Scientist: The surface this nanobody covers on phosphoribosyl-AMP cyclohydrolase spans a helix end, nearby loops and an exposed strand.

The target is: MIDWKKMNGLLPVVVQDADNKEVLMQAYVNEEALKLTKETGYAHYYSRSRKKIWQKGESSGNIQLIREIYLDCDGDCLLYLVEQKGPACHTGRRSCFYRKLHI

The starting binder is: QVQLVESGGGMVQPGGSLRLSCAASGFTFRKAWMSWVRRAPGKGPEWVSDIDHKGNYKWYADSVKGRFTISRDNAKNTLYLQMNSLKPEDTALYYCARSRIEDNRREYHWGQGTQVTVSS

Co-folded model of the target and the binder:
Amino acid sequence: MIDWKKMNGLLPVVVQDADNKEVLMQAYVNEEALKLTKETGYAHYYSRSRKKIWQKGESSGNIQLIREIYLDCDGDCLLYLVEQKGPACHTGRRSCFYRKLHI
Amino acid sequence: QVQLVESGGGMVQPGGSLRLSCAASGFTFRKAWMSWVRRAPGKGPEWVSDIDHKGNYKWYADSVKGRFTISRDNAKNTLYLQMNSLKPEDTALYYCARSRIEDNRREYHWGQGTQVTVSS
Repeated sequence: MIDWKKMNGLLPVVVQDADNKEVLMQAYVNEEALKLTKETGYAHYYSRSRKKIWQKGESSGNIQLIREIYLDCDGDCLLYLVEQKGPACHTGRRSCFYRKLHI
Repeated sequence: QVQLVESGGGMVQPGGSLRLSCAASGFTFRKAWMSWVRRAPGKGPEWVSDIDHKGNYKWYADSVKGRFTISRDNAKNTLYLQMNSLKPEDTALYYCARSRIEDNRREYHWGQGTQVTVSS
């Protein structure tokens, strides 16, 4: 069970390709975005910068069809296994995780 | 009870056209994502096309892009597939499908299908 008050109304979501298990992106959901995702089967997220819900791919057509949803062991993070249509990243790349961190 | 009834299939020569229809009942059609899926002889199901609940966004498999058009009429609870420039490879049983998340995973409900046969 998700404690939305404890999480300040937002949960992080890790998004993974359902077939090849590539990590595609990370985003956030509020309770309504998760509800819309479950009702439609398509990933909806909460934009912290725009303070509104958006359906992934609503402008580009690069939508994410939910296959499975998991909650982590502490109940403070979601995993979406998705069928990703087109690139997940606004840069045109399949995954948003393409930049190596050099330390 | 969810019911999906496909129609409009038939036999057509290569290069021909058909329009498939799917009458939906037992759920709130105007809130549902809808799909067309086909099953060719001896093969498993192949996704053909998706349409969002408002009809604003449409997606197609590469094998049908430019030839097929999905559409919906939410006032009539009906989903359509316009198929142009048909090829023998398009021969299949075509299903109208509705999906939603049941429990933690996406589940599909399908009709009985309508047969499309493309032969010279």

How should I read the results?

Colleague: Every structure and outcome here is a computed prediction, untested by experiment. Numbering is sequential along each chain, with no antibody scheme. Each mutant is built on the running best, initially the starting binder, and compared with it.

Scientist: What happens in the binder's CDR3 with D to N at position 103, N to T at 104 and E to Q at 107?

Colleague: D103 grazes target K38, N104 hydrogen-bonds to target I69's backbone, and E107 has no steady partner. The mutant is predicted to bind more weakly. No reliable pose emerges, so contacts cannot tell us why.

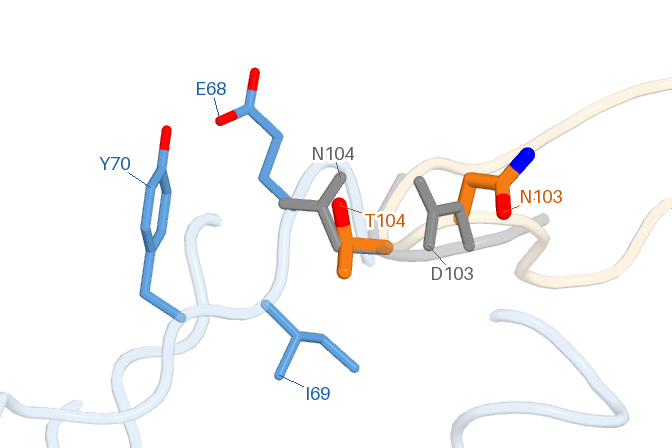
D to N at 103 and N to T at 104 (old side chains gray, new orange) appear beside target E68, I69 and Y70 (blue). Throughout, dashed lines are the polar contacts of just the one model drawn; the text goes by what most predictions agree on, which may be fewer bonds.

Scientist: And I to V at position 101, D to S at 103 and N to D at 104?

Colleague: Alongside those D103 and N104 contacts, I101 rests against target K38, G41 and I66 and shares a backbone hydrogen bond with K38. Computed binding goes down. The placement is uncertain, but valine may fill that space less well.

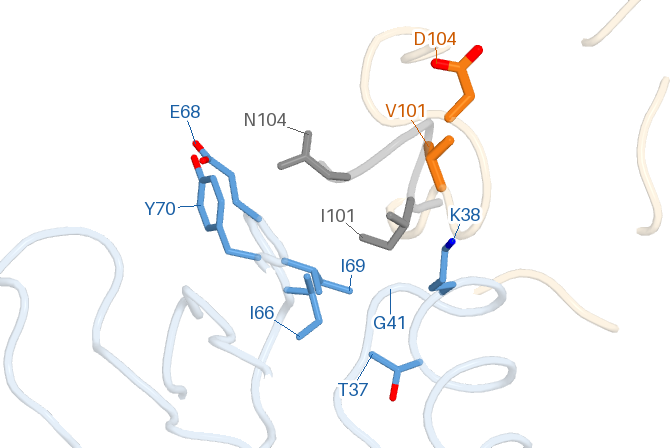
I to V at 101 and N to D at 104, overlaid on the earlier pose near target K38, I66 and I69.

Scientist: What about W to V at position 33, Y to V at 57 and S to T at 99?

Colleague: W33 lies against target Y42 and I63, Y57 bonds to target E58's backbone, and S99 brushes target T40. These changes are expected to hurt. No clear pose forms, perhaps because two aromatic surfaces shrink at once.

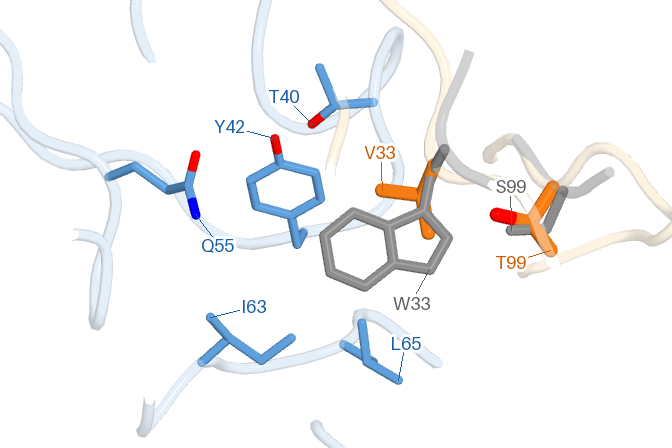
W to V at 33 and S to T at 99, with target T40, Y42 and I63.

Scientist: Suppose we change I to N at position 101 and D to H at 103?

Colleague: Both original residues meet target K38, I101 more substantially. This mutant scores below the running best. Its contacts are unresolved, though polar asparagine may suit the spot beside target I66 poorly.

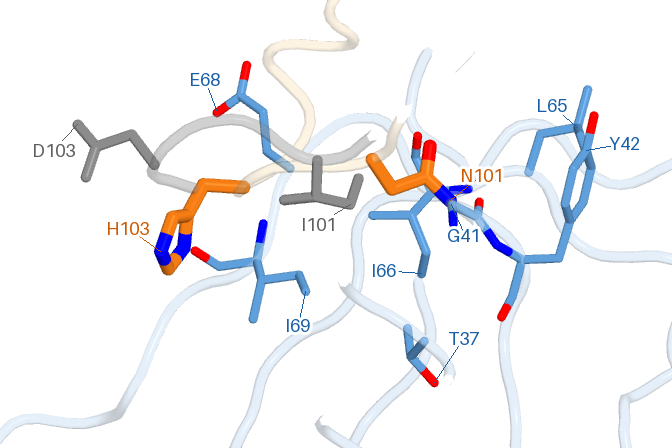
I to N at 101 and D to H at 103, overlaid near target G41 and I66.

Scientist: How about K to Y at position 31, R to I at 100 and N to T at 104?

Colleague: K31 has no regular partner, R100 skims target K38 and E39, and N104 holds target I69's backbone. The result is expected to be a weaker binder. Without a dependable pose, the cause stays open.

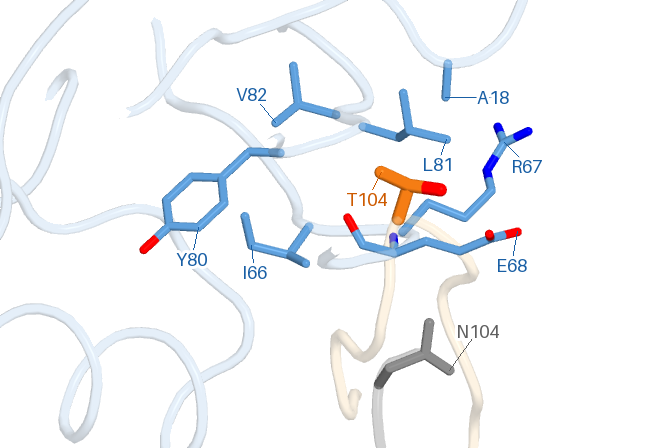
N to T at 104, overlaid near target I66, R67 and E68.

Scientist: And W to A at position 33 with N to S at 104?

Colleague: W33 covers target Y42 and I63, while N104 pairs with target I69. Predicted binding weakens. New contacts are unclear, but alanine could leave a gap where the ring sat.

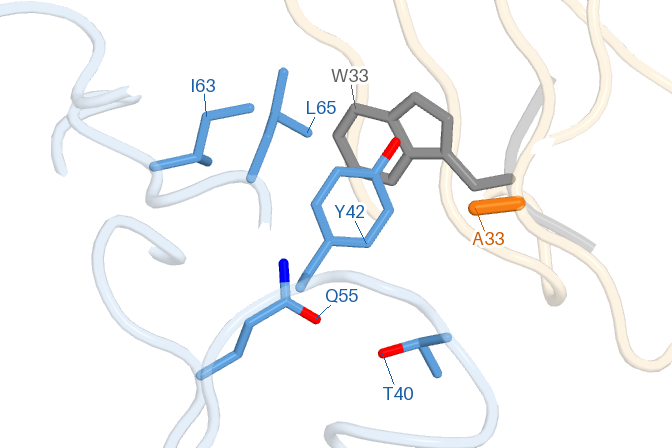
W to A at 33, with target Y42, I63 and L65.

Scientist: What follows from N to H at position 104 and R to I at 106?

Colleague: N104 bonds to target I69, and R106 bonds to the backbone of target I66 and R67 and forms a salt bridge with target E83. Computed binding falls. The pose is unsettled, and isoleucine's inability to form that bridge may contribute.

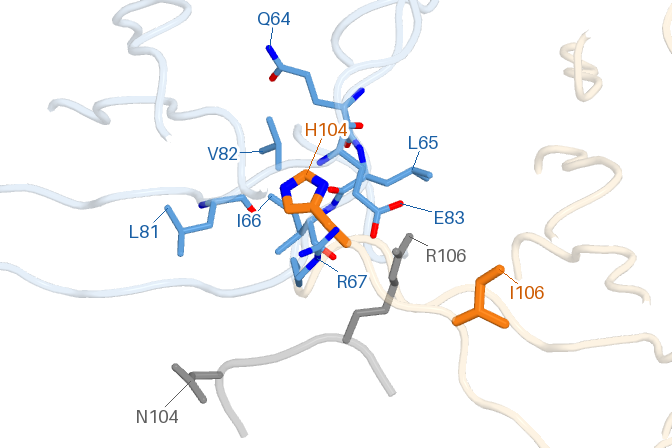
N to H at 104 and R to I at 106, overlaid near target I66, R67 and E83.

Scientist: Take I to W at position 101, N to D at 104 and R to S at 106.

Colleague: Between them, the original residues hold target K38 and the strand from I66 to I69. The combination is expected to hurt. No convincing pose results; tryptophan may crowd the site, and serine gives up arginine's charge.

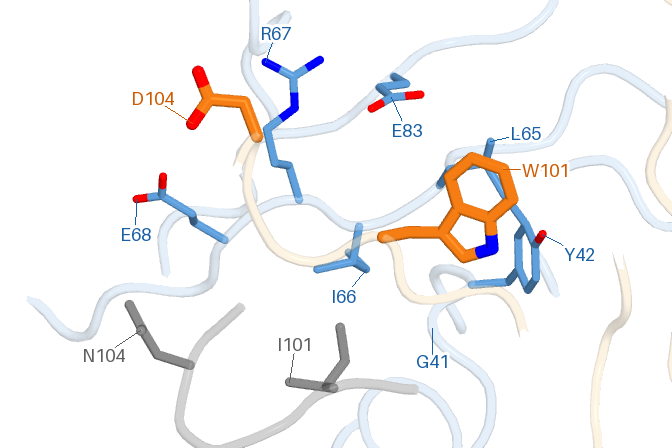
I to W at 101 and N to D at 104, overlaid near target G41, I66 and E68.

Scientist: What about K to N at position 31, H to Y at 53 and Y to R at 57?

Colleague: K31 and H53 lack steady contacts, while Y57 leans on target E58 and bonds to its backbone. This mutant is predicted to bind far more tightly and becomes the running best.

N31 hydrogen-bonds to target E39 and pairs backbones with target T40. Y53 nestles against target T40, Y42 and Q55, hydrogen-bonding to Q55. R57 bonds to target G61's backbone and lies along target I63. The pose shifts: binder D52 gains a hydrogen bond to target Y42, while binder W59 loses its packing against target G61 and I63, and binder I101 against target G41. Broader engagement by CDR1 and CDR2 probably explains the gain, though no single change can take the credit.

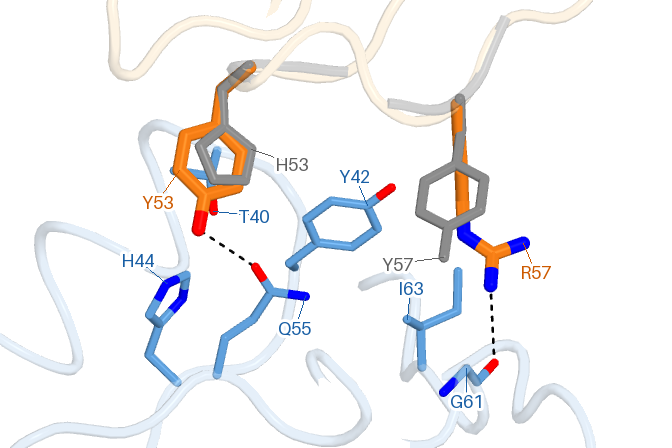
H to Y at 53 and Y to R at 57 near target Y42, Q55 and G61, with the old binder laid onto the new pose.

Scientist: From there, what about N to Y at position 31, R to Y at 57 and D to G at 103?

Colleague: N31 holds target E39 and T40, R57 reaches target G61 and I63, and D103 grazes target K38. Computed binding drops sharply. The placement is unreliable; the tyrosines may not reproduce those hydrogen bonds, and glycine may loosen CDR3.

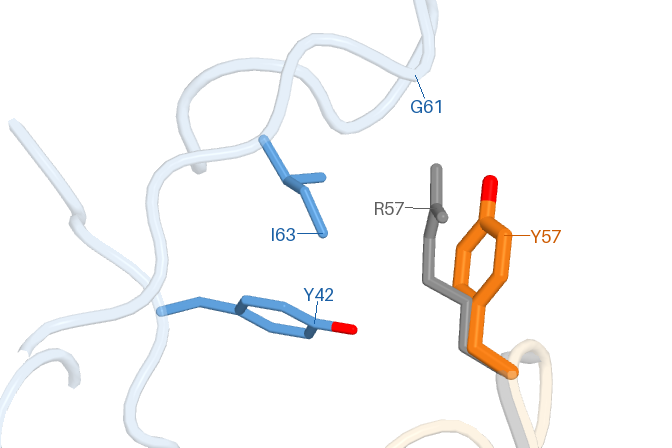
R to Y at 57, overlaid near target Y42, G61 and I63.

Scientist: And D to R at position 52 with W to P at 59?

Colleague: D52 bonds to target Y42, which W59 only brushes. This scores far below the running best, with no clear pose. Arginine reverses the charge and adds bulk, while proline could distort the binder's strand.

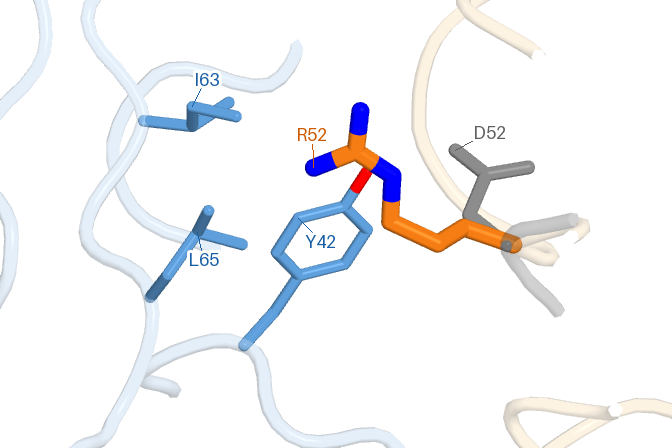
D to R at 52, overlaid near target Y42, I63 and L65.

Scientist: Consider N to G at position 31, D to P at 52 and R to F at 100.

Colleague: N31 bonds to target E39 and T40, D52 to target Y42, and R100 rests on target E39 near K38. A much weaker binder is expected. Its contacts are uncertain, but losing two hydrogen-bonding side chains is a plausible cause.

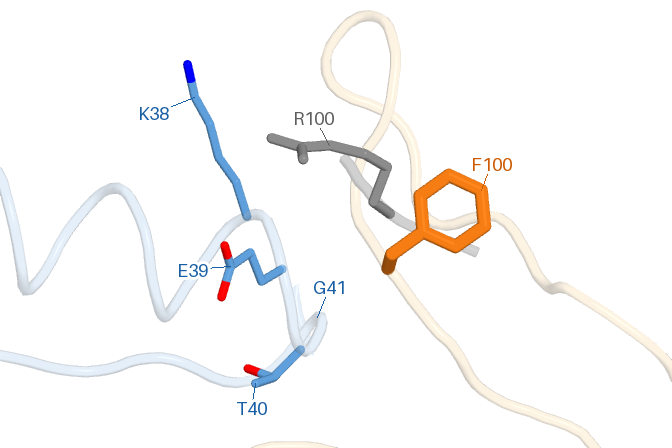
R to F at 100, with target K38, E39 and T40.

Scientist: What of N to Y at position 31 and W to R at 33?

Colleague: N31 grips the target's helix end, and W33 now sits against target Y42 and L65. The pair is expected to hurt badly. No pose is dependable; a charge may be unwelcome on that largely nonpolar patch.

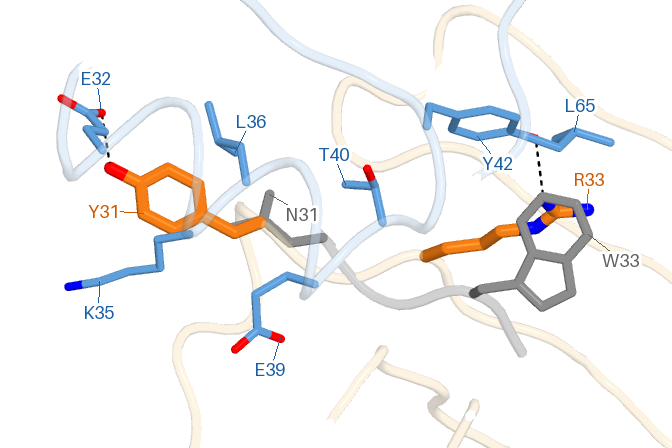
N to Y at 31 and W to R at 33, with target E39, T40, Y42 and L65.

Scientist: How do N to D at position 31 and R to K at 57 fare?

Colleague: N31 bonds to target E39 and T40, and R57 to target G61. The mutant is predicted to bind far more weakly. Its pose is unresolved, but aspartate could repel target E39, and lysine lacks arginine's reach and flat bonding group.

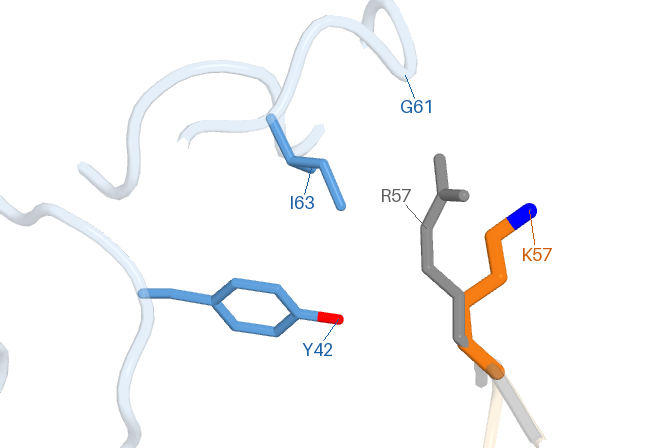
R to K at 57, overlaid near target Y42, G61 and I63.

Scientist: And Y to K at position 53 with R to Y at 105?

Colleague: Y53 fits against target T40, Y42 and Q55, whereas R105 just skims target R67 and E68. Computed binding goes down steeply. No firm pose appears, and losing the ring at 53 seems the likelier cause.

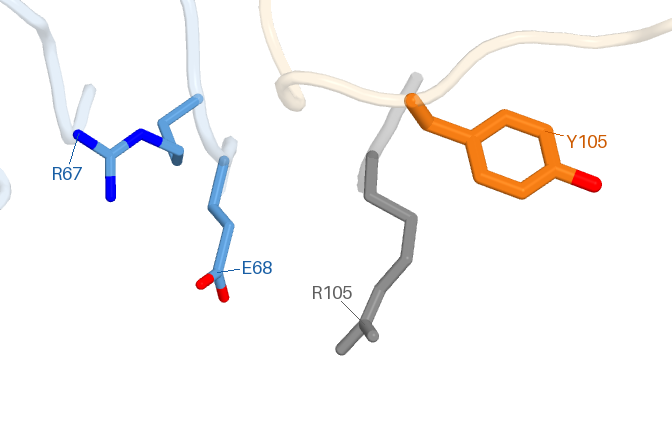
R to Y at 105, overlaid near target R67 and E68.

Scientist: What about R to K at position 100 and I to D at 101?

Colleague: R100 touches target E39, and I101 contacts target K38, I66 and I69. This mutant scores well below the running best. Its placement is doubtful, possibly because burying aspartate beside isoleucines is costly.

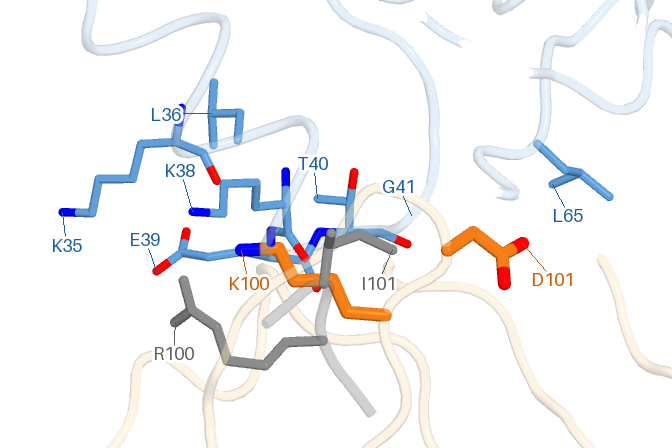
R to K at 100 and I to D at 101, overlaid near target K38, E39 and G41.

Scientist: And N to K at position 56 with R to I at 100?

Colleague: N56 has no steady partner, and R100 rests on target E39, close to the likewise positive target K38. This is expected to be a stronger binder and becomes the running best. K56 hydrogen-bonds to target E58's backbone, while I100 keeps the E39 contact without the charge. Either the new bond or reduced repulsion could help. I100 also appeared in an earlier losing mutant, so a group's outcome need not apply to each member.

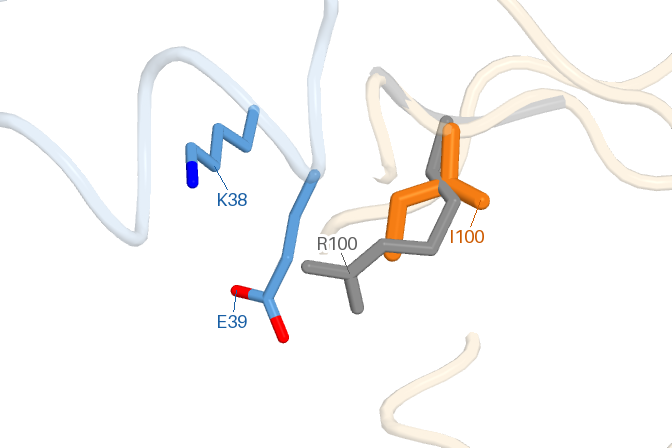
R to I at 100, with target K38 and E39.

Scientist: Which design is best overall?

Colleague: The one carrying N31, Y53, K56, R57 and I100. It is predicted to bind far more tightly than the start, with moderate confidence in its interface.

Its sequence is: QVQLVESGGGMVQPGGSLRLSCAASGFTFRNAWMSWVRRAPGKGPEWVSDIDYKGKRKWYADSVKGRFTISRDNAKNTLYLQMNSLKPEDTALYYCARSIIEDNRREYHWGQGTQVTVSS

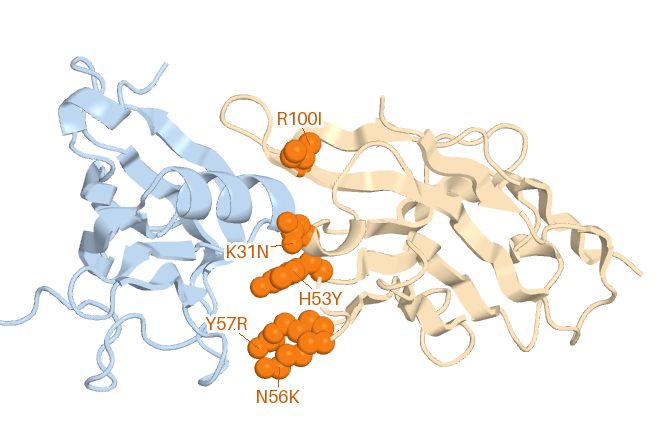
The whole final complex, with the target pale blue, the binder pale orange and side chains differing from the start as orange spheres.

Scientist: So what does this target want from a binder?

Colleague: The predictions favor engaging all three CDRs. Around target Y42, they favor aromatic W33 and Y53 with a short hydrogen-bond acceptor, D52. At the helix end, they favor neutral, polar N31 and nonpolar I100 and I101. Long, positive binder side chains suit the stretch from target E58 to G61: K54 forms a salt bridge with E58, while K56 and R57 bond to backbone. Binder N104 and R106 hold the exposed strand's backbone.

They disfavor losing the rings at 33 or 53, polar residues at 101, acidic or bulky residues at 31, and proline at 52 or 59. Every mutant replacing N104 or R106 also scores lower. Since the changes all come in groups, each of these preferences remains an inference.